User: The target is a DNA ligase from an unclassified Caballeronia: MLLSLEAADLMHGIPAPGPFSREGWIFEVKYDGYRALVRKVGSSVDLISRNGKSLNEHFPEVVAAVADIPGSFSWDAELTVDDGTGRTSLERLQRRTRSRHPLSLHAAATEDPARIYVFDMLAWGHHDMRRMRLFDRKAMLRESFADTMVIVYVDGIEEQGELAFERAARFNLEGVMAKRLKAPYSAGYTRDWLNVKNPNYGRATAPINWRPASAENENEASGTLPARLNRRSLP
The starting binder is a nanobody, numbered sequentially along its chain: EVKLVESGGGLVQPGGSLRLSCAASGSISDFSIMGWYRQTPGKQRDLVADIFRSGIAIYGDSVKGRFTISRDNTKNTVYLQMNSLKPEDTAVYYCYGFNRKRGEYWGQGTQVTVSS

The predicted pose of the binder on its target:
Amino acid sequence: MLLSLEAADLMHGIPAPGPFSREGWIFEVKYDGYRALVRKVGSSVDLISRNGKSLNEHFPEVVAAVADIPGSFSWDAELTVDDGTGRTSLERLQRRTRSRHPLSLHAAATEDPARIYVFDMLAWGHHDMRRMRLFDRKAMLRESFADTMVIVYVDGIEEQGELAFERAARFNLEGVMAKRLKAPYSAGYTRDWLNVKNPNYGRATAPINWRPASAENENEASGTLPARLNRRSLP
Amino acid sequence: EVKLVESGGGLVQPGGSLRLSCAASGSISDFSIMGWYRQTPGKQRDLVADIFRSGIAIYGDSVKGRFTISRDNTKNTVYLQMNSLKPEDTAVYYCYGFNRKRGEYWGQGTQVTVSS
């Protein structure tokens, strides 16, 4: 049996007063969904909520997708359901957890397919990675799978947190998580992760102003935004 | 088709050294992870070492400090330098390769025996 991580082992950020840019930090898009600890041992997959409850019954397509990734591991991720425009929708996600009948669970998975955005790896096989630097944990994570329709790696912008926040706000996303690149992974609330919230998030018609000198607009489509914002939006 | 071919195994006295190598042949040109695992009869395969394309290496506890893994990404080759060998290191050593898109690959194994 691999290292057995639990919901109590999850790291949580604390609020930041506002956007900032700083050497030694990476800035990742925050997705609005359910925090999920993803454990895989051989073909066995456990999706574990922040409260320690299994999400497996409600998200069979995610369980199946993770089971197809080779190896054994533990990931830290955000489980979402995207709407028809590709933006995350907490409402659609909540609808998935209200379904209780097996036939309606399959129908819900078809109508509102879920996705996980994976931003950290806590274990590789029997190796506990939590004492490693975030920089190294993310490099190993990126190398451990290729993105699929269901499983997406969360990349970030190093140092330029104000730019990252401006882009997140432009696309009306929840905000960014600022993370110290040299920090280990520690359970509980930490100053090594700072939550930079978008104050305008959730407005029905938040304006998006086009600025031609600063953007390649092909990546404004939701399907490519979350994990690839940095690679497609930056040189 | 893809094959992982180990070499360098054999019989060695306690305290001795061996160098294993494993070359990938076939259509896959890119392994994100390569490594070495070992197995004694009746036991599960144990991690000896994994090395990521980035150069990050992970070692099993029993070999840390005595074994060194390295890789040549241009040749799809992984090496294991084994120093200060002990009788407990006697096992079949398997080369491991992981391609993000195609999955896991295993070599046929090479016997390492540490005995007087």
């Amino acid at each position: 049996m691999l290292l057995s991580l639990e919901a109590a082992d999850l790291m949580h950020g604390i609020p930041a007063p506002g956007p900032f840019s700083r050497e030694g930090w990476i800035f990742e898009v925050k997705y609005d969904g359910y925090r999920a600890l993803v454990r895989k041992v051989g073909s066995s997959v456990d999706l574990i909520s922040r409260n320690g409850k299994s999400l497996n019954e409600h998200f069979p397509e995610v369980v199946a997708a993770v089971a197809d990734i080779p190896g054994s591991f533990s990931w830290d991720a955000e489980l979402t359901v995207d709407d028809g425009t590709g933006r995350t929708s907490l409402e659609r996600l909540q609808r998935r957890t209200r379904s209780r009948h097996p036939l309606s669970l399959h129908a819900a998975a078809t109508e509102d397919p879920a996705r996980i955005y994976v931003f950290d790896m806590l274990a590789w096989g029997h190796h506990d990675m939590r004492r490693m630097r975030l920089f190294d944990r993310k490099a190993m994570l990126r190398e451990s799978f290729a993105d699929t329709m269901v499983i997406v790696y969360v990349d970030g912008i190093e140092e330029q947190g104000e730019l990252a926040f401006e882009r997140a706000a432009r696309f009306n996303l929840e905000g960014v998580m600022a993370k110290r690149l040299k920090a280990p992974y520690s359970a509980g609330y930490t100053r090594d992760w700072l939550n930079v919230k978008n104050p305008n998030y959730g407005r029905a018609t938040a304006p998006i102003n086009w600025r031609p000198a600063s953007a390649e607009n092909e990546n404004e489509a939701s399907g490519t935004l979350p994990a690839r914002l940095n690679r497609r939006s930056l040189p | 088709e893809v094959k992982l071919v180990e070499s360098g195994g054999g019989l060695v006295q306690p305290g001795g050294s061996l160098r294993l190598s494993c070359a990938a042949s076939g259509s896959i040109s890119d392994f994100s992870i390569m490594g070495w695992y070992r197995q004694t009869p009746g036991k599960q395969r144990d991690l000896v070492a994994d090395i990521f394309r980035s150069g990050i290496a992970i070692y099993g506890d029993s070999v840390k400090g005595r074994f060194t893994i390295s890789r040549d990404n241009t040749k799809n080759t992984v090496y294991l330098q084994m120093n200060s060998l002990k009788p407990e290191d006697t096992a079949v050593y398997y080369c491991y390769g992981f391609n993000r898109k195609r999955g896991e690959y295993w070599g046929q194994g090479t016997q390492v025996t540490v005995s007087s």
Where do they meet?

Reply: The nanobody's CDR2 covers target W124, H127, D136 and M140, while CDR3 rests against target P70 and R142 through F145. CDR1 also touches target W124, and all three loops reach target E143. Every structure and mutation effect here is inferred from computer predictions, not measured.

User: With that as the baseline, how would S32Y in CDR1 change the interaction?

Reply: It is predicted to weaken it. Binder S32 hydrogen-bonds to the backbone of target E143. Tyrosine bonds to the target's M140 backbone instead and touches more residues, but the pose shifts, and binder D50 and F52 leave target W124 for H127. The ring may be too bulky for the original arrangement.

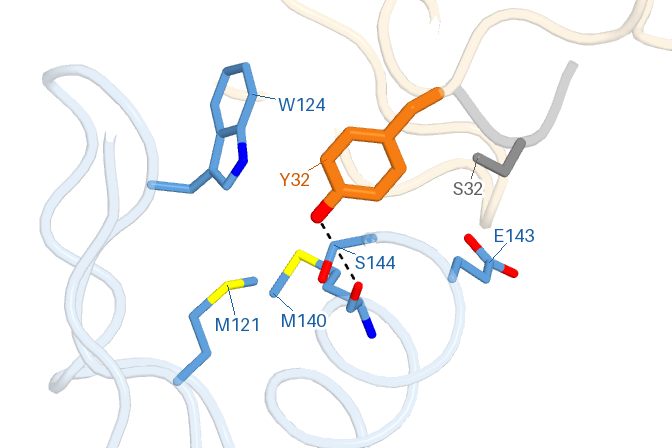
S32Y near target W124, M140, E143 and S144, with the old side chain gray, the new one orange and target residues blue. Throughout, dashed lines are the polar contacts of just the one model drawn; some don't hold up in repeat predictions, and the text doesn't count them.

User: Does the R100S variant bind less or more avidly than the baseline?

Reply: Far less avidly, by prediction. In CDR3, R100 lies against target E143 and F145 and hydrogen-bonds to the backbone of target R142, despite their like charges. With serine, no reliable binding pose emerges, perhaps because it lacks the reach.

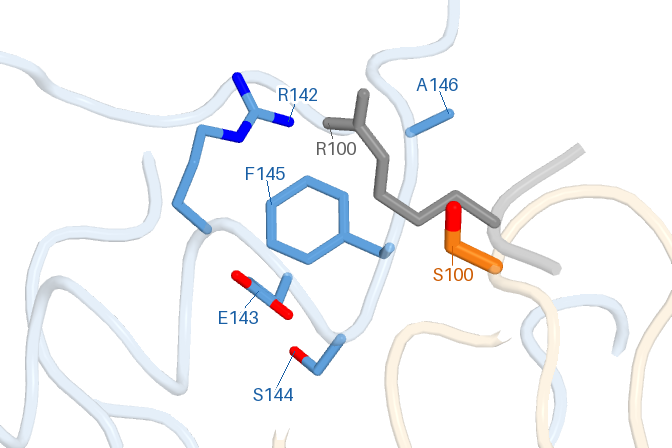
R100S beside target R142, E143 and F145.

User: Does I56F make the association less stable?

Reply: Yes, the modelled association becomes much less stable. I56 in CDR2 sits against target D136 and M140, both helical residues. The variant cannot be placed confidently, suggesting that a rigid ring fits poorly there.

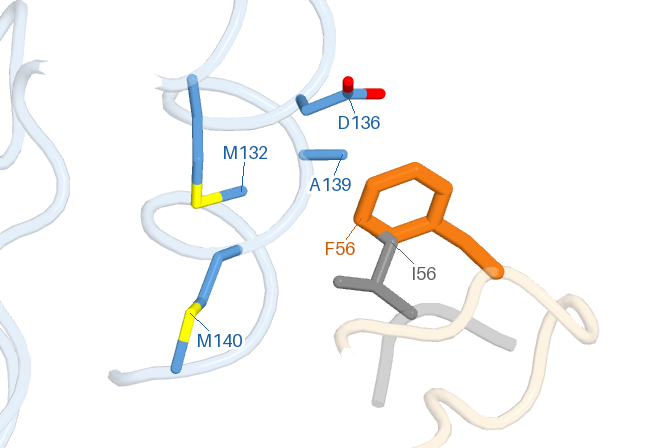
I56F with target M132, D136 and M140.

User: How would S32G change the interaction?

Reply: It is predicted to strengthen it, so S32G joins the baseline. Glycine gives up serine's hydrogen bond and only grazes target E143. Binder F52 also leaves E143, and binder R100 loses its hydrogen bond to target R142. In exchange, binder R53 forms a salt bridge with target E143, and binder I33 meets target E143 and S144. Removing the side chain may let these neighbors settle closer.

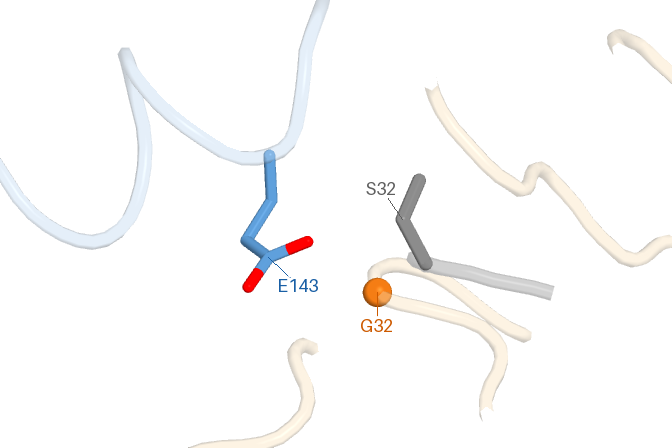
S32G next to target E143.

User: Does the I58A variant bind less or more avidly than this baseline?

Reply: Much less avidly, the prediction says. I58 in CDR2 now nestles against target W124, H127 and M140. Alanine is probably too small to cover this largely hydrophobic patch, and no dependable pose results.

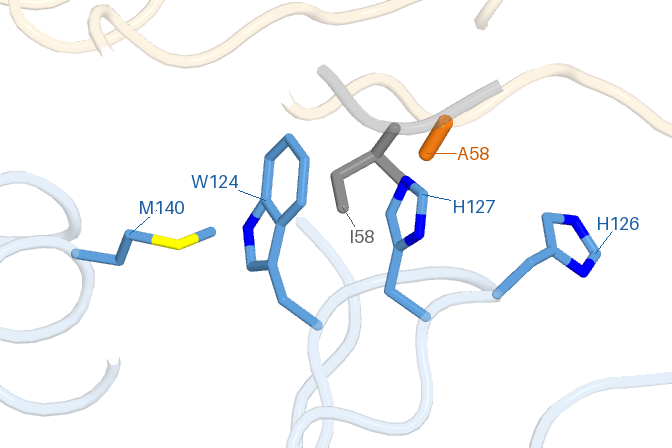
I58A with target W124, H127 and M140.

User: Does I58L make the association less stable?

Reply: Yes, computed stability falls. Leucine keeps target H127 and M140 but loses W124, so side-chain shape seems to matter. Binder I33 also loses target S144 and binder F98 loses target F145, although binder R100 gains a backbone hydrogen bond with target A146.

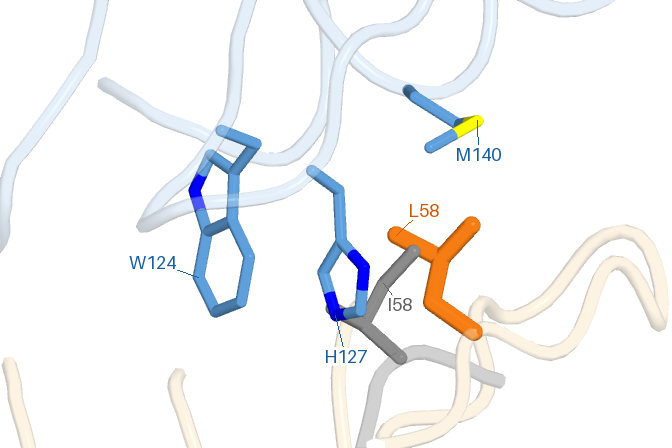
I58L against target W124, H127 and M140.

User: What would R53L in CDR2 do to the interaction?

Reply: It is expected to change little, and the baseline stays. Leucine loses the salt bridge to target E143 and makes no lasting contact, while binder I33 also leaves E143. However, binder R100 forms its own bridge to that glutamate, which may compensate.

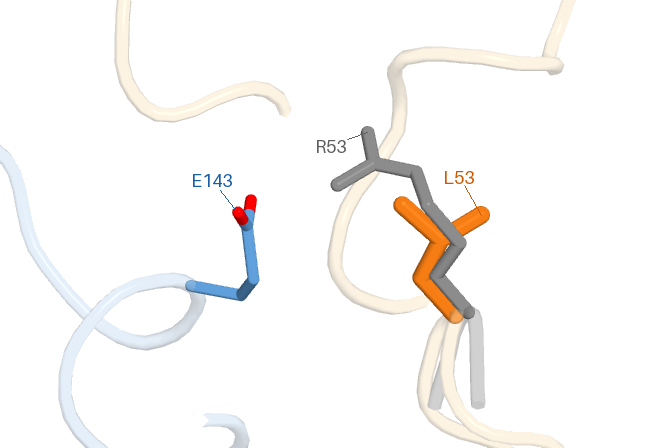
R53L near target E143.

User: Does the F98M variant bind less or more avidly?

Reply: Far less avidly, in the prediction. F98 in CDR3 touches target P70, S144 and F145, and methionine keeps only the first two. The broad aromatic face may matter, though this modest contact change doesn't fully explain so large a drop.

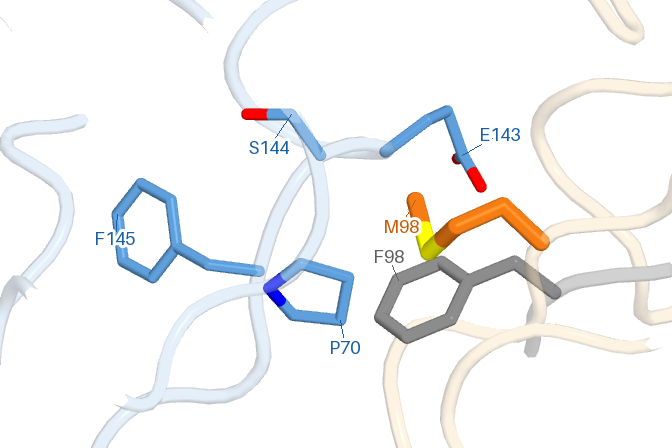
F98M among target P70, S144 and F145.

User: Does R53K destabilize the association?

Reply: No, predicted stability is about the same, and R53 stays. Despite its positive charge, lysine only brushes target E143. Binder I33 loses target S144 and binder I58 loses target W124, but binder R100 again takes over the salt bridge, possibly offsetting these losses.

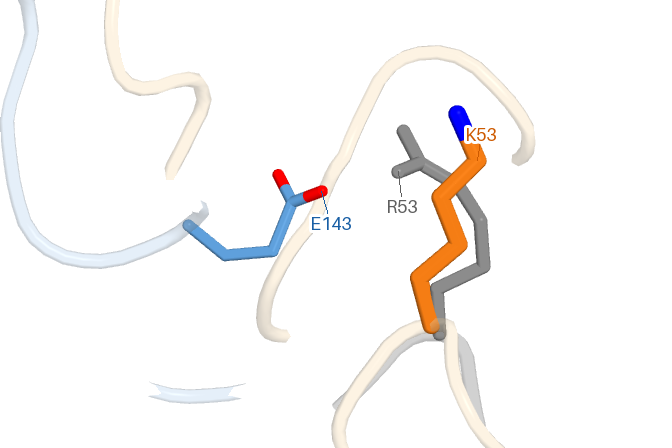
R53K beside target E143.

User: How would R100I change the interaction?

Reply: It is predicted to weaken it sharply. Binder R100 leans on target R142 and F145 in the baseline. Isoleucine removes the like-charge pairing, yet yields no trustworthy pose. Taken with serine, this suggests that arginine's length or charged tip is important.

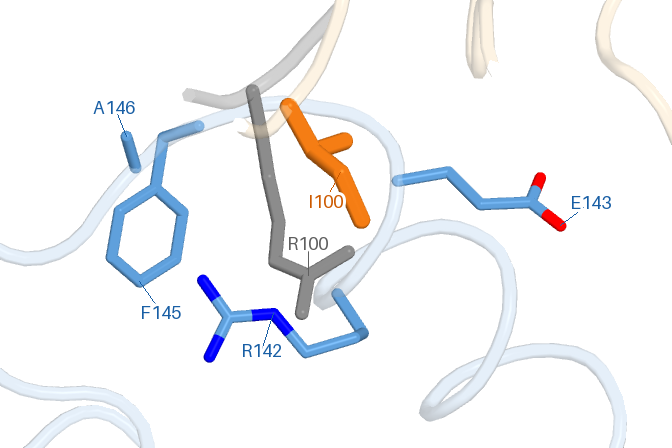
R100I with target R142, E143 and F145.

User: Is binding less or more avid with I33H in CDR1?

Reply: About equally avid, as modelled, so I33 stays. Isoleucine touches target W124, E143 and S144, while histidine keeps only W124. That may be the contact that counts most here.

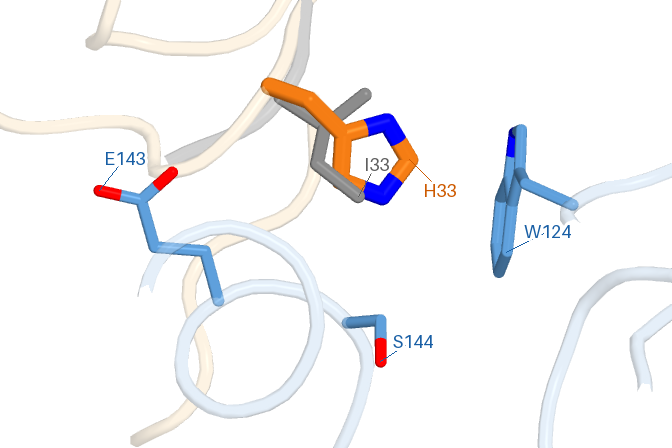
I33H near target W124, E143 and S144.

User: Does I33G make the association less stable?

Reply: Yes, it is predicted to be far less stable, with no convincing pose. Glycine leaves no side chain to rest on target W124, which could explain why it differs from histidine. It may also loosen the loop.

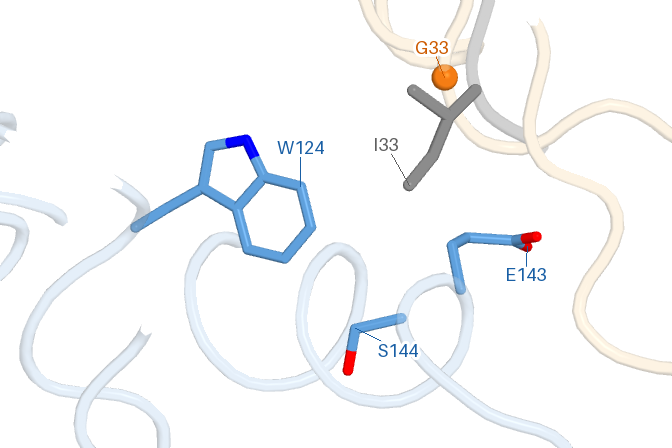
I33G facing target W124, E143 and S144.

User: How would Y96F in CDR3 affect the interaction?

Reply: It is expected to weaken it. Tyrosine just skims target P70, and phenylalanine, lacking the hydroxyl, has no consistent target contact. Binder R100 even gains packing and a backbone hydrogen bond with target A146, so the contacts don't readily explain the decline.

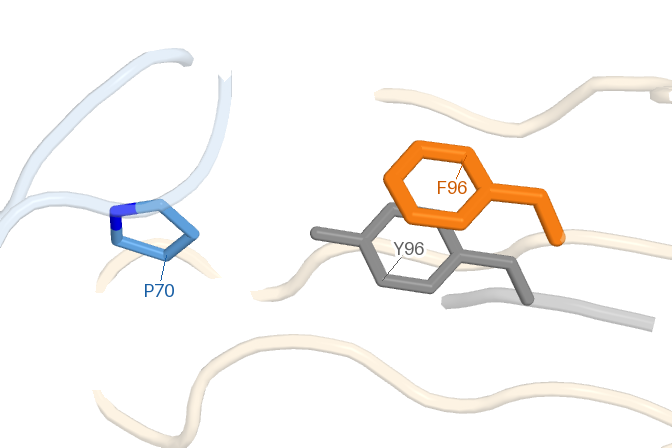
Y96F near target P70.

User: Does the I58Y variant bind less or more avidly?

Reply: Much less avidly, by prediction, and its placement is uncertain. Tyrosine is probably too large for the space isoleucine fills against target W124, H127 and M140.

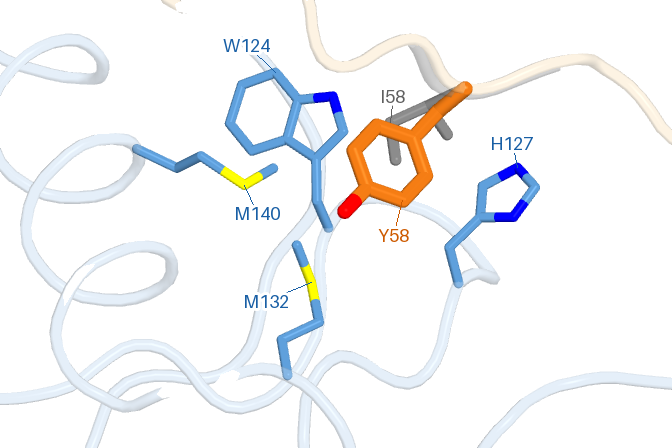
I58Y laid onto the baseline pose, with target W124, H127, M132 and M140.

User: Does I58E destabilize the association?

Reply: Yes, computed stability drops steeply, and no pose is reliable. Glutamate would put a charge where isoleucine meets target W124, H127 and M140, and burying it there is likely costly.

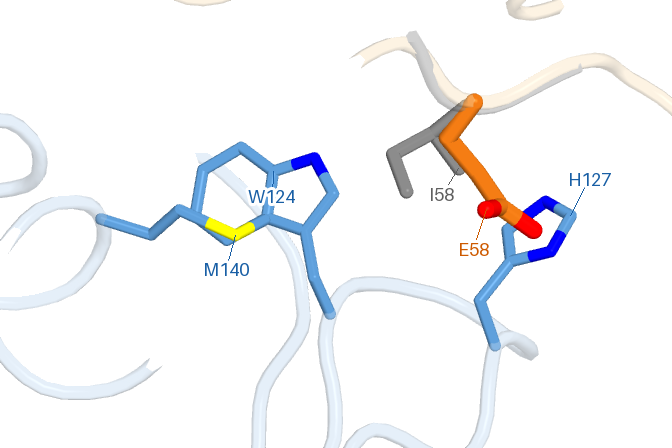
I58E laid onto the baseline pose, with target W124, H127 and M140.

User: How would M34W in CDR1 change the interaction?

Reply: It is predicted to strengthen it, and M34W is carried forward. Neither side chain keeps contact with the target, while binder I33 loses target S144 and binder F98 loses target F145. The contacts don't explain the gain, though tryptophan might support the loops from within the nanobody.

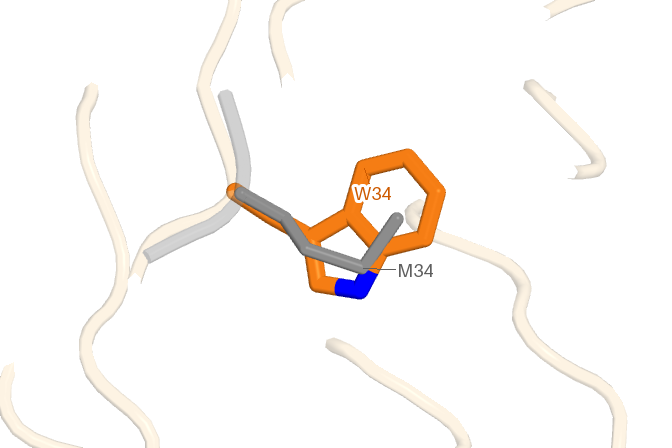
M34W, with no target residue close enough to be drawn.

User: Which design is best overall?

Reply: The one carrying S32G and M34W, whose interface is predicted with moderate confidence: EVKLVESGGGLVQPGGSLRLSCAASGSISDFGIWGWYRQTPGKQRDLVADIFRSGIAIYGDSVKGRFTISRDNTKNTVYLQMNSLKPEDTAVYYCYGFNRKRGEYWGQGTQVTVSS

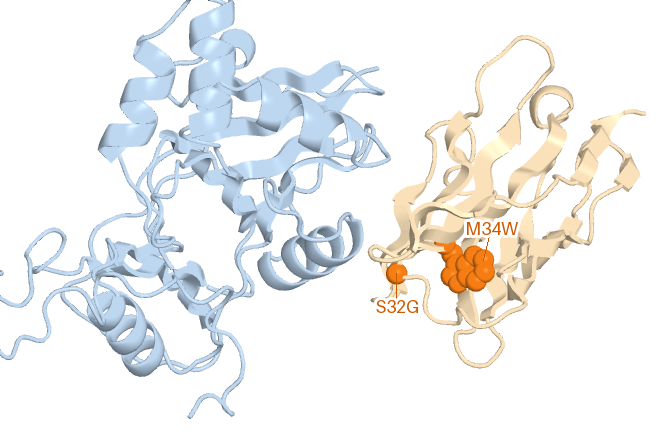
The whole complex, with the target pale blue, the binder pale orange and side chains that differ from the start as orange spheres.

User: What does this target want from a binder?

Reply: The predictions favor closely fitted hydrophobic side chains around target W124 and M140. Binder I58 is preferred over smaller, larger and charged replacements, and even over leucine. Binder position 56 favors isoleucine over phenylalanine, while 33 accepts isoleucine or histidine but not glycine. Binder D50 and F52 also contact this patch but are untested.

In CDR3, they favor aromatic F98 against target P70 and S144, long R100 along target R142 and F145, and tyrosine over phenylalanine at 96. Binder R53 is more forgiving, apparently because R100 can also pair with target E143. In CDR1, they favor tryptophan at 34 and glycine at 32, where a bulky tyrosine is best avoided even though it touches more of the target.